# Side-chain changes in a minibinder against calpastatin

Target, bacterial calpastatin: MKQNPILTNESNNGTHTDKYNLQRFLDAQSHYYEQALQEVQNGYKSSHWIWFIFPQLATLGHSYNAKYYGISGYDEAEAYLKHPVLGSRLRTITKALLTHTDMNVVNIFGGIDAMKVCSCMTLFDAVLPDDVFQEVLDKFYNGKYDKKTLDYM

Starting binder: MSLTEEFEDKSRRHAEHFMRRNGKTPEEYQEAVRNGGAASPDTRSSLEALLILLSKFAARYGARIAAQ

Co-folded model of the target and the binder:
């Protein structure tokens, strides 16, 4: 009936552990996720949310947001995708991106943010191959991975 | 699924996707490239990226198995 976190893992925030502080994404997304989803559905990003909606490895960026919302590696990306809210949201917004058939992702995100989306898709494709992340890479990035993500993960 | 099976399944899925896009297995292209055969710059780039990815999988899953 009752789980003893001392015997298995220290528990907080309703998970066994939140050792990656995934709560930072939930906090940011509580204000921006629905807006981000709508903008992706409409095919034009017009506000600032890339770091915590399409997260990338921390090693790829130098700004405060790139570091704060940066994913530390493969294990954090795996935990992010397994998270019932964060994983579901990432898959949903990725599927929304896939509804666009004749658009250049640079026209959707701008050049810099289109590169961050490629980095995000590369990271999560490594965790979950043969799924929506690979479909984005195939459709919008000519099947090409972000090499820096592969090097640093 | 065991960690070994996960490693093998993920590695196989990536290699199969490469084959679907490029028409030959990664092994067939490695031999062709090694022998100076024709592969487009895009195919060479994709093969190099796949080999990096598979190397990272081997290292990561090896570390996870050792930690069990």
């Amino acid at each position: 009936m009752k789980q003893n976190p001392i015997l298995t893992n220290e528990s907080n925030n309703g998970t066994h552990t939140d050792k990656y502080n995934l709560q930072r994404f939930l906090d940011a997304q509580s204000h921006y996720y629905e807006q981000a989803l709508q903008e992706v559905q409409n095919g034009y990003k017009s506000s600032h949310w890339i770091w915590f909606i399409f997260p990338q490895l921390a090693t790829l960026g130098h700004s405060y947001n790139a570091k704060y919302y940066g994913i530390s590696g493969y294990d954090e990306a795996e935990a992010y995708l397994k998270h019932p809210v964060l994983g579901s949201r990432l898959r949903t917004i990725t599927k929304a991106l896939l509804t666009h058939t004749d658009m250049n992702v640079v026209n959707i995100f701008g050049g810099i943010d289109a590169m961050k989306v490629c980095s995000c898709m590369t990271l999560f494709d490594a965790v979950l191959p043969d799924d929506v992340f690979q479909e984005v890479l195939d459709k919008f990035y000519n099947g090409k991975y972000d090499k820096k993500t592969l090097d640093y993960m | 699924m065991s960690l070994t099976e996960e490693f093998e399944d993920k590695s196989r899925r990536h290699a199969e996707h490469f084959m679907r896009r490029n028409g030959k297995t990664p092994e067939e292209y490695q031999e062709a490239v090694r022998n100076g055969g024709a592969a487009s710059p895009d195919t060479r780039s994709s093969l190099e990226a796949l080999l990096i990815l598979l190397s990272k999988f081997a290292a990561r899953y090896g570390a996870r198995i050792a930690a069990q």

All structures and outcomes here were predicted by computer, and none was checked by experiment.

## Round 1: Arg13Lys

Arg13, in the binder's first helix, rested against target Pro129. Introducing Arg13Lys was predicted to raise binding greatly. The lysine kept that contact and also reached target Asp130, while binder Asp42 gained a hydrogen bond to target Asn142. A slimmer cation may have fitted this loop better. The variant became the running best.

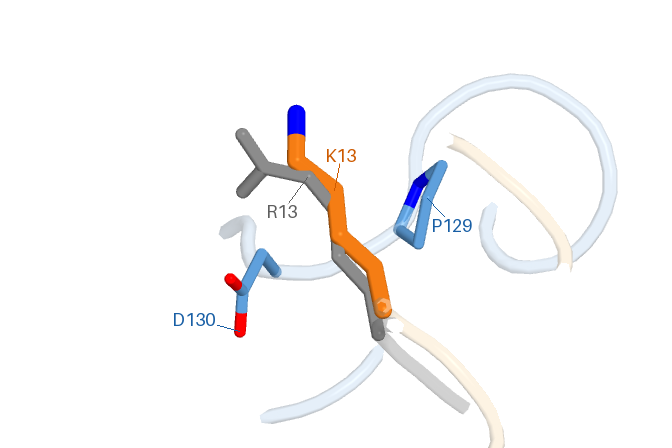
Arg13Lys beside target Pro129 and Asp130, with the old side chain gray, the new one orange and target residues blue. These views use one predicted model apiece and draw its polar contacts as dashes; a bond that most other predictions lack is treated as absent in the text.

## Round 2: Asp42Trp and Glu48Trp

In binder helix 3, Asp42 hydrogen-bonded to target Asn142, and Glu48 grazed target Lys147. With tryptophan at both positions, the variant was predicted to associate far less readily than the running best. No reliable pose emerged. Added bulk or lost negative charge could have been responsible, and both changes were dropped.

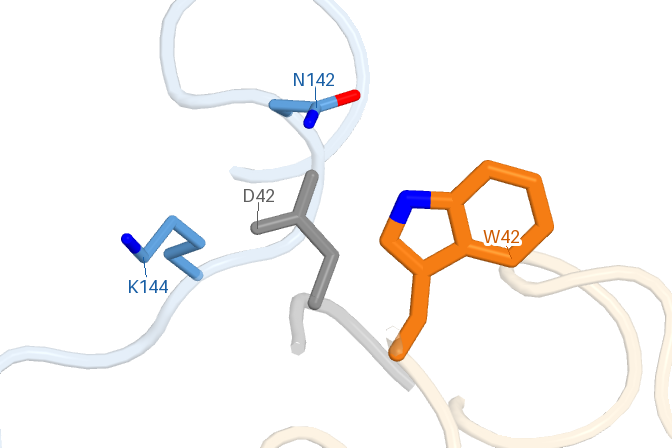
Asp42Trp laid onto the earlier design's pose, with target Asn142 and Lys144.

## Round 3: Glu6Lys

Glu6, in binder helix 1, lay near the similarly charged target Glu78. Predicted affinity after Glu6Lys stood far below that of the running best. The binder could not be placed with confidence, and the contacts did not explain why relieving an apparent repulsion hurt. Glu6 stayed.

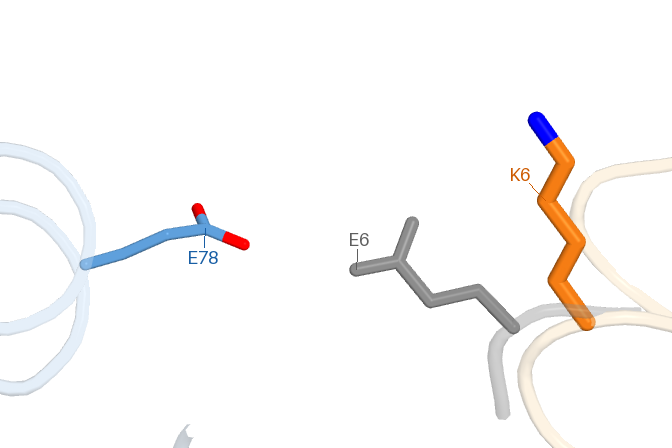
Glu6Lys laid onto the earlier design's pose, with target Glu78.

## Round 4: Arg20Glu

Arg20, in binder helix 1, formed a salt bridge with target Asp130 and a hydrogen bond to target Gln134. With Arg20Glu installed, the design was predicted to be an inferior binder. The glutamate found no lasting partner, although binder Phe57 gained contact with target Tyr74. Repulsion from Asp130 was a likely cause, and arginine was retained.

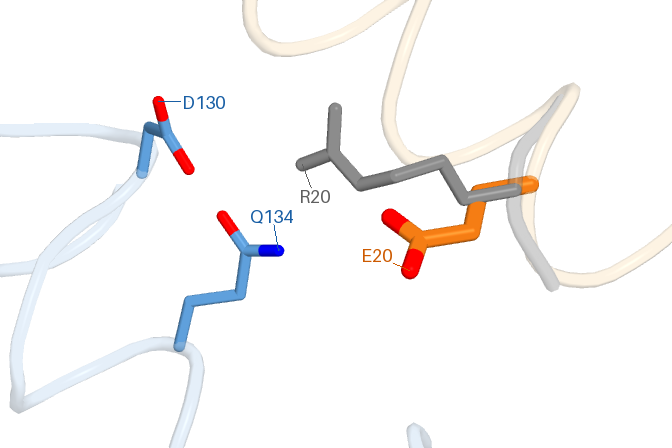
Arg20Glu with target Asp130 and Gln134.

## Round 5: Arg21Glu and Leu53Asp

Arg21, in binder helix 1, met the target through a salt bridge to Asp138, a hydrogen bond to the Asn142 backbone and contact with Gly143. Leu53, in helix 3, touched target Ala126 and Leu150. Once Arg21Glu and Leu53Asp were introduced, the modelled interaction weakened sharply, leaving no dependable pose. Either an acid facing Asp138 or a charge in a nonpolar patch could have been costly. Neither change was kept.

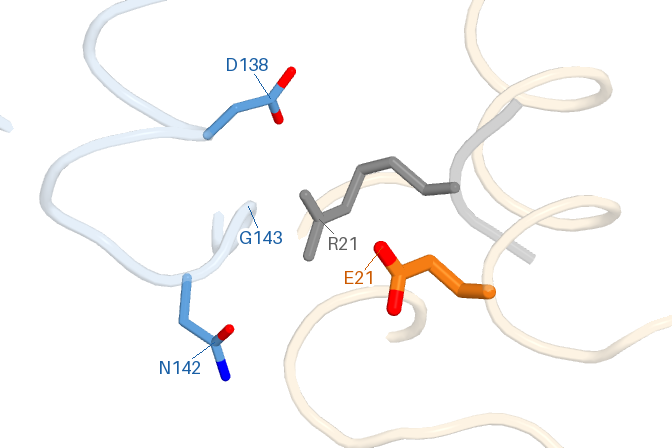
Arg21Glu laid onto the earlier design's pose, with target Asp138, Asn142 and Gly143.

## Round 6: Lys10Met and Arg21His

Lys10, in binder helix 1, paired with target Glu78, hydrogen-bonded to Tyr74 and the Val127 backbone, and lay against Pro129. Binder Arg21 engaged target Asp138, Asn142 and Gly143. The prediction classed Lys10Met with Arg21His as strongly affinity-reducing, and the pose was uncertain. Each change removed a well-connected cation, so either may have mattered. Both were discarded.

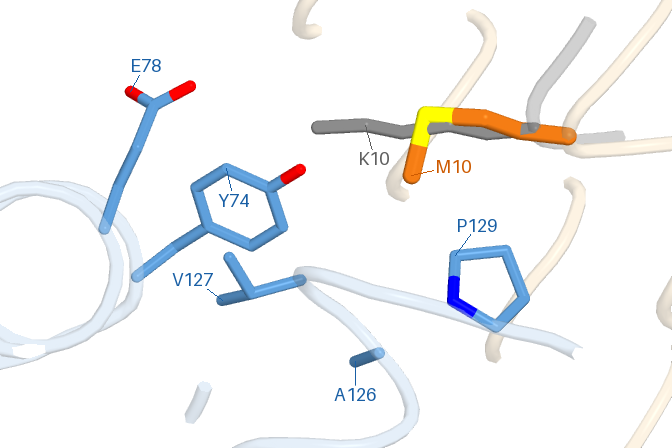
Lys10Met with target Tyr74, Glu78, Ala126, Val127 and Pro129.

## Round 7: Phe57Leu and Arg60Ile

In binder helix 3, Phe57 touched target Ala126, while Arg60 lay against target Tyr74 and formed salt bridges with Asp75 and Glu78. Introducing Phe57Leu and Arg60Ile was predicted to raise binding greatly.

Both new side chains settled against Tyr74. Binder Arg64 gained a salt bridge to target Glu78 and binder Lys56 reached target Met153, while binder Asp42 lost its bond to target Asn142. Aliphatic packing around the tyrosine ring probably helped, though neither change could be credited alone. The pair entered the running best.

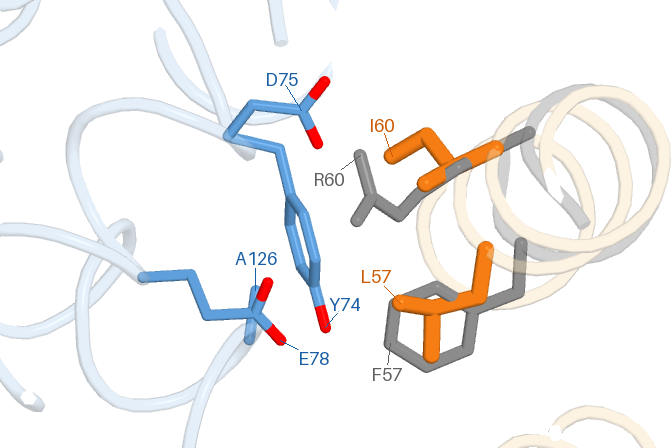
Arg60Ile and Phe57Leu with target Tyr74, Asp75, Glu78 and Ala126.

## Round 8: Glu48Asp and Leu57Glu

Binder Glu48 now formed a salt bridge with target Lys147, and binder Leu57 touched target Tyr74. The variant carrying Glu48Asp and Leu57Glu was predicted to associate less readily than the running best.

Asp48 held no stable contact, and Glu57 only brushed target Ala126. Binder His14 gained hydrogen bonds to target Asp125, but binder Lys56 lost its packing against target Asp151. Trading a nonpolar neighbor of Tyr74 for a charge was a plausible cause, though not tested alone. The pair was set aside.

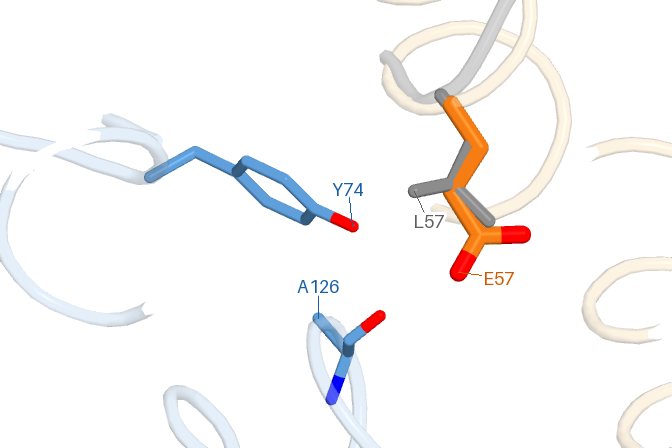
Leu57Glu with target Tyr74 and Ala126.

## Round 9: Arg21Lys and Glu48Arg

Binder Arg21 paired with target Asp138, touched Gly143 and hydrogen-bonded to both backbone and side chain of Asn142. Binder Glu48 paired with target Lys147. Computed affinity after Arg21Lys and Glu48Arg stood far below that of the running best, with no trustworthy pose. Lysine may have failed to reproduce arginine's branching hydrogen bonds, or Arg48 may have repelled Lys147. Neither was adopted.

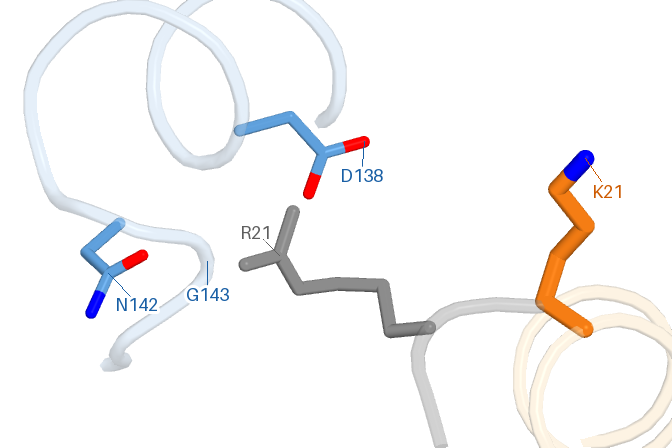
Arg21Lys laid onto the earlier design's pose, with target Asp138, Asn142 and Gly143.

## Round 10: Ser2Thr and Gly36Pro

Ser2 and Gly36 sat in binder loops, without persistent target contacts. With Ser2Thr and Gly36Pro installed, the design was predicted to be a superior binder. Neither new residue engaged the target, so contacts did not explain the gain. Proline restricts the backbone and might have steadied its loop, but the threonine could also have contributed. Both joined the running best.

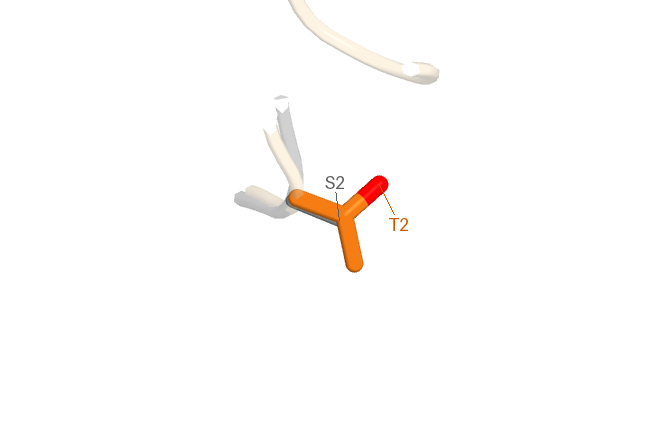
Ser2Thr, with no target residue near enough to be drawn.

## Round 11: Ala49Leu and Lys56Arg

In binder helix 3, Ala49 grazed target Tyr145 and Leu150, while Lys56 lay against target Asp151 and Met153 and hydrogen-bonded to the Asp151 backbone. Once Ala49Leu and Lys56Arg were introduced, the modelled interaction weakened.

Leu49 touched target Lys147, and Arg56 moved its hydrogen bond to the Met153 backbone. Binder His14, Phe18 and Ile52 gained contacts with target Ala126, Tyr145 and Lys147, respectively. These additions perhaps failed to offset the release of Asp151. The running best was unchanged.

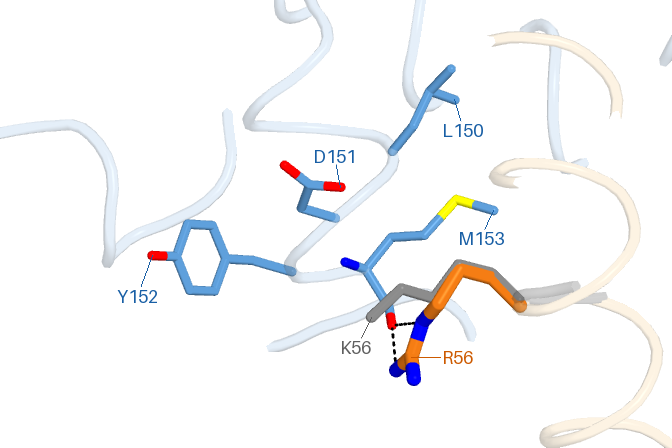
Lys56Arg with target Leu150, Asp151, Tyr152 and Met153.

## Round 12: Lys13Arg and His14Phe

In binder helix 1, Lys13 touched target Pro129 and Asp130, and His14 touched target Asp125 and Pro129. The prediction classed Lys13Arg with His14Phe as strongly affinity-reducing. No convincing complex was obtained. Reversing the first round's change probably contributed, and phenylalanine may have suited Asp125 less than polar histidine did. Both changes were dropped.

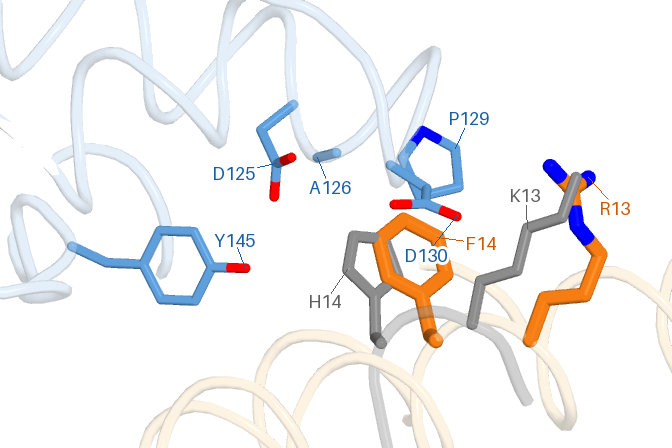
His14Phe and Lys13Arg with target Asp125, Ala126, Pro129, Asp130 and Tyr145.

## Round 13: Leu53Ala and Arg64Lys

In binder helix 3, Leu53 nestled against target Tyr145 and Leu150, and Arg64 bridged target Asp75 and Glu78. Introducing Leu53Ala and Arg64Lys was predicted to lower binding greatly, and the pose was unresolved. Alanine may have left a gap, or lysine may have spanned the two acids poorly. Neither was carried forward.

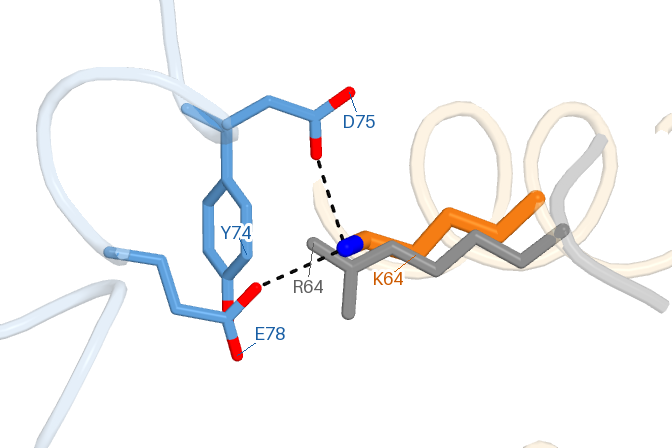
Arg64Lys with target Tyr74, Asp75 and Glu78.

## Round 14: Arg20His and Glu48Asp

Binder Arg20 paired with target Asp130, while binder Glu48 now only skimmed target Lys147. The variant carrying Arg20His and Glu48Asp was predicted to associate about as readily as the running best. Neither replacement kept a stable contact, suggesting that the salt bridge was dispensable and that Arg20Glu had suffered from its negative charge. The result also pointed toward Leu57Glu as the liability in round 8. The running best stood.

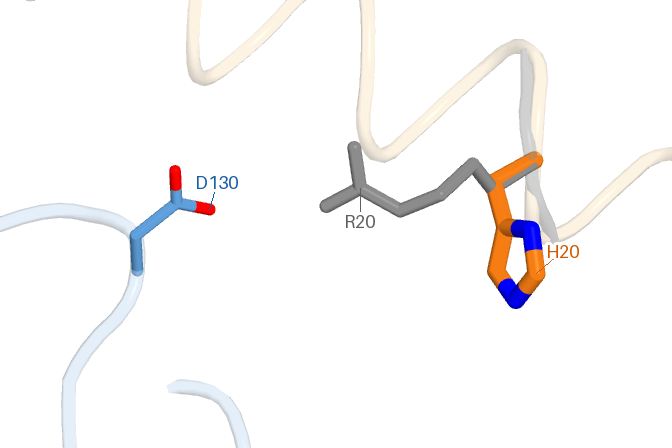
Arg20His with target Asp130.

## Round 15: Leu53Tyr and Ile60Val

Binder Leu53 contacted target Tyr145 and Leu150, and binder Ile60 contacted target Tyr74. Predicted affinity after Leu53Tyr and Ile60Val stood far below that of the running best. The variant had no well-defined placement. Tyrosine might have crowded a site sized for leucine, or valine might have fallen short of Tyr74. Both were rejected.

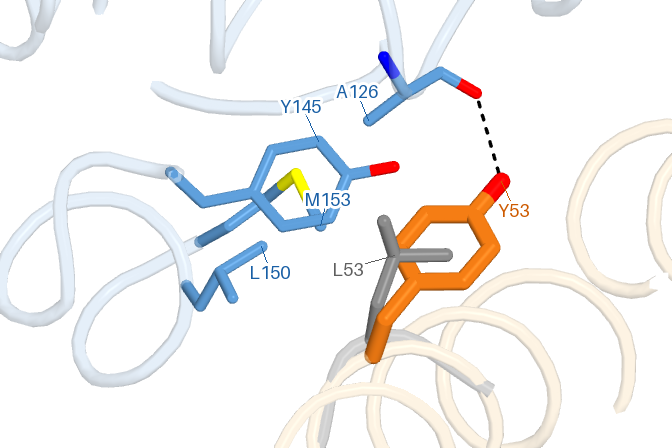
Leu53Tyr with target Ala126, Tyr145, Leu150 and Met153.

## Round 16: His17Arg and Tyr61Phe

His17, in binder helix 1, hydrogen-bonded to target Gln134 and Asp138. Tyr61, in helix 3, lay against target Tyr74. With His17Arg and Tyr61Phe installed, the design was predicted to be a roughly equivalent binder.

Arg17 touched Gln134, formed a salt bridge with Asp138, and hydrogen-bonded to target Tyr145 and the Gly143 backbone. Phe61 still met Tyr74, but binder Lys10 lost its hydrogen bond there. Gains and losses may have balanced, and the running best was retained.

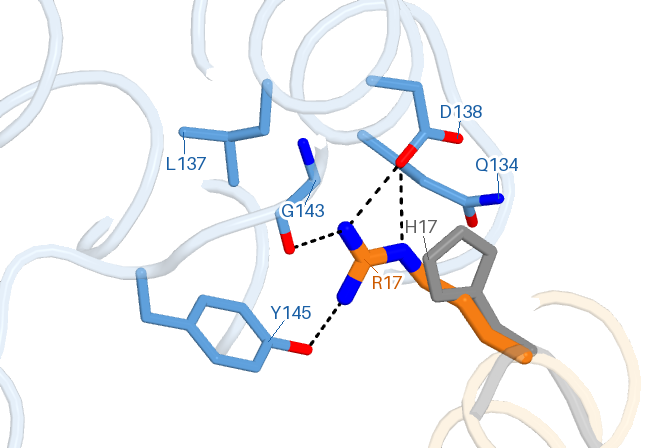
His17Arg with target Gln134, Leu137, Asp138, Gly143 and Tyr145.

## The resulting design

The best design overall came from round 10 and carried Ser2Thr, Arg13Lys, Gly36Pro, Phe57Leu and Arg60Ile. It was predicted to bind far better than the starting binder, through a confidently modelled interface.

Final binder: MTLTEEFEDKSRKHAEHFMRRNGKTPEEYQEAVRNPGAASPDTRSSLEALLILLSKLAAIYGARIAAQ

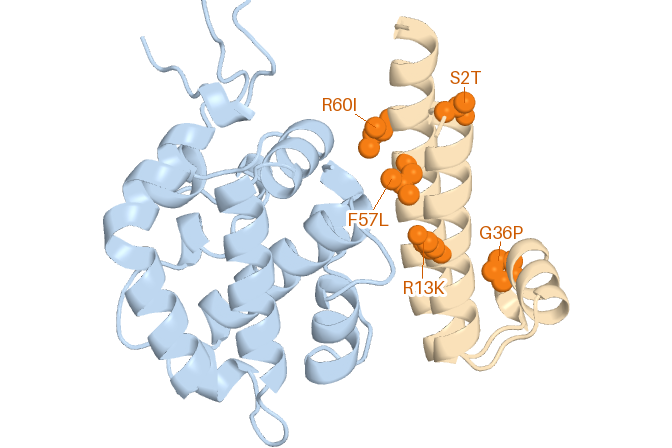
The final complex, with the target pale blue, the binder pale orange and side chains that differ from the start as orange spheres.

## What the target wants from a binder

Along binder helix 1, the predictions favored basic and polar side chains facing an acidic surface. Lys10 reached target Tyr74, Glu78 and Val127, while binder Lys13 and His14 lay against target Pro129. Binder His17 and Arg21 shared target Asp138, with the arginine also holding Asn142. The preference for lysine over arginine at position 13 was the clearest, because it was tested alone.

Along helix 3, they favored medium-sized aliphatic residues: Ile52 and Leu53 against target Leu150, and Leu57 and Ile60 against target Tyr74, beside an aromatic ring at binder position 61. Two cations completed this face, Lys56 at target Asp151 and Arg64 at target Asp75 and Glu78.

Binder positions 17, 20, 48 and 61 appeared to tolerate some substitution. The predictions disfavored lysine at 6 and glutamate at 20. Paired changes, which gave less certain evidence, argued against acids at 53 or 57, resizing Leu53, and replacing Arg21 even with lysine. Neither extra contacts nor an apparently better charge match guaranteed stronger predicted binding.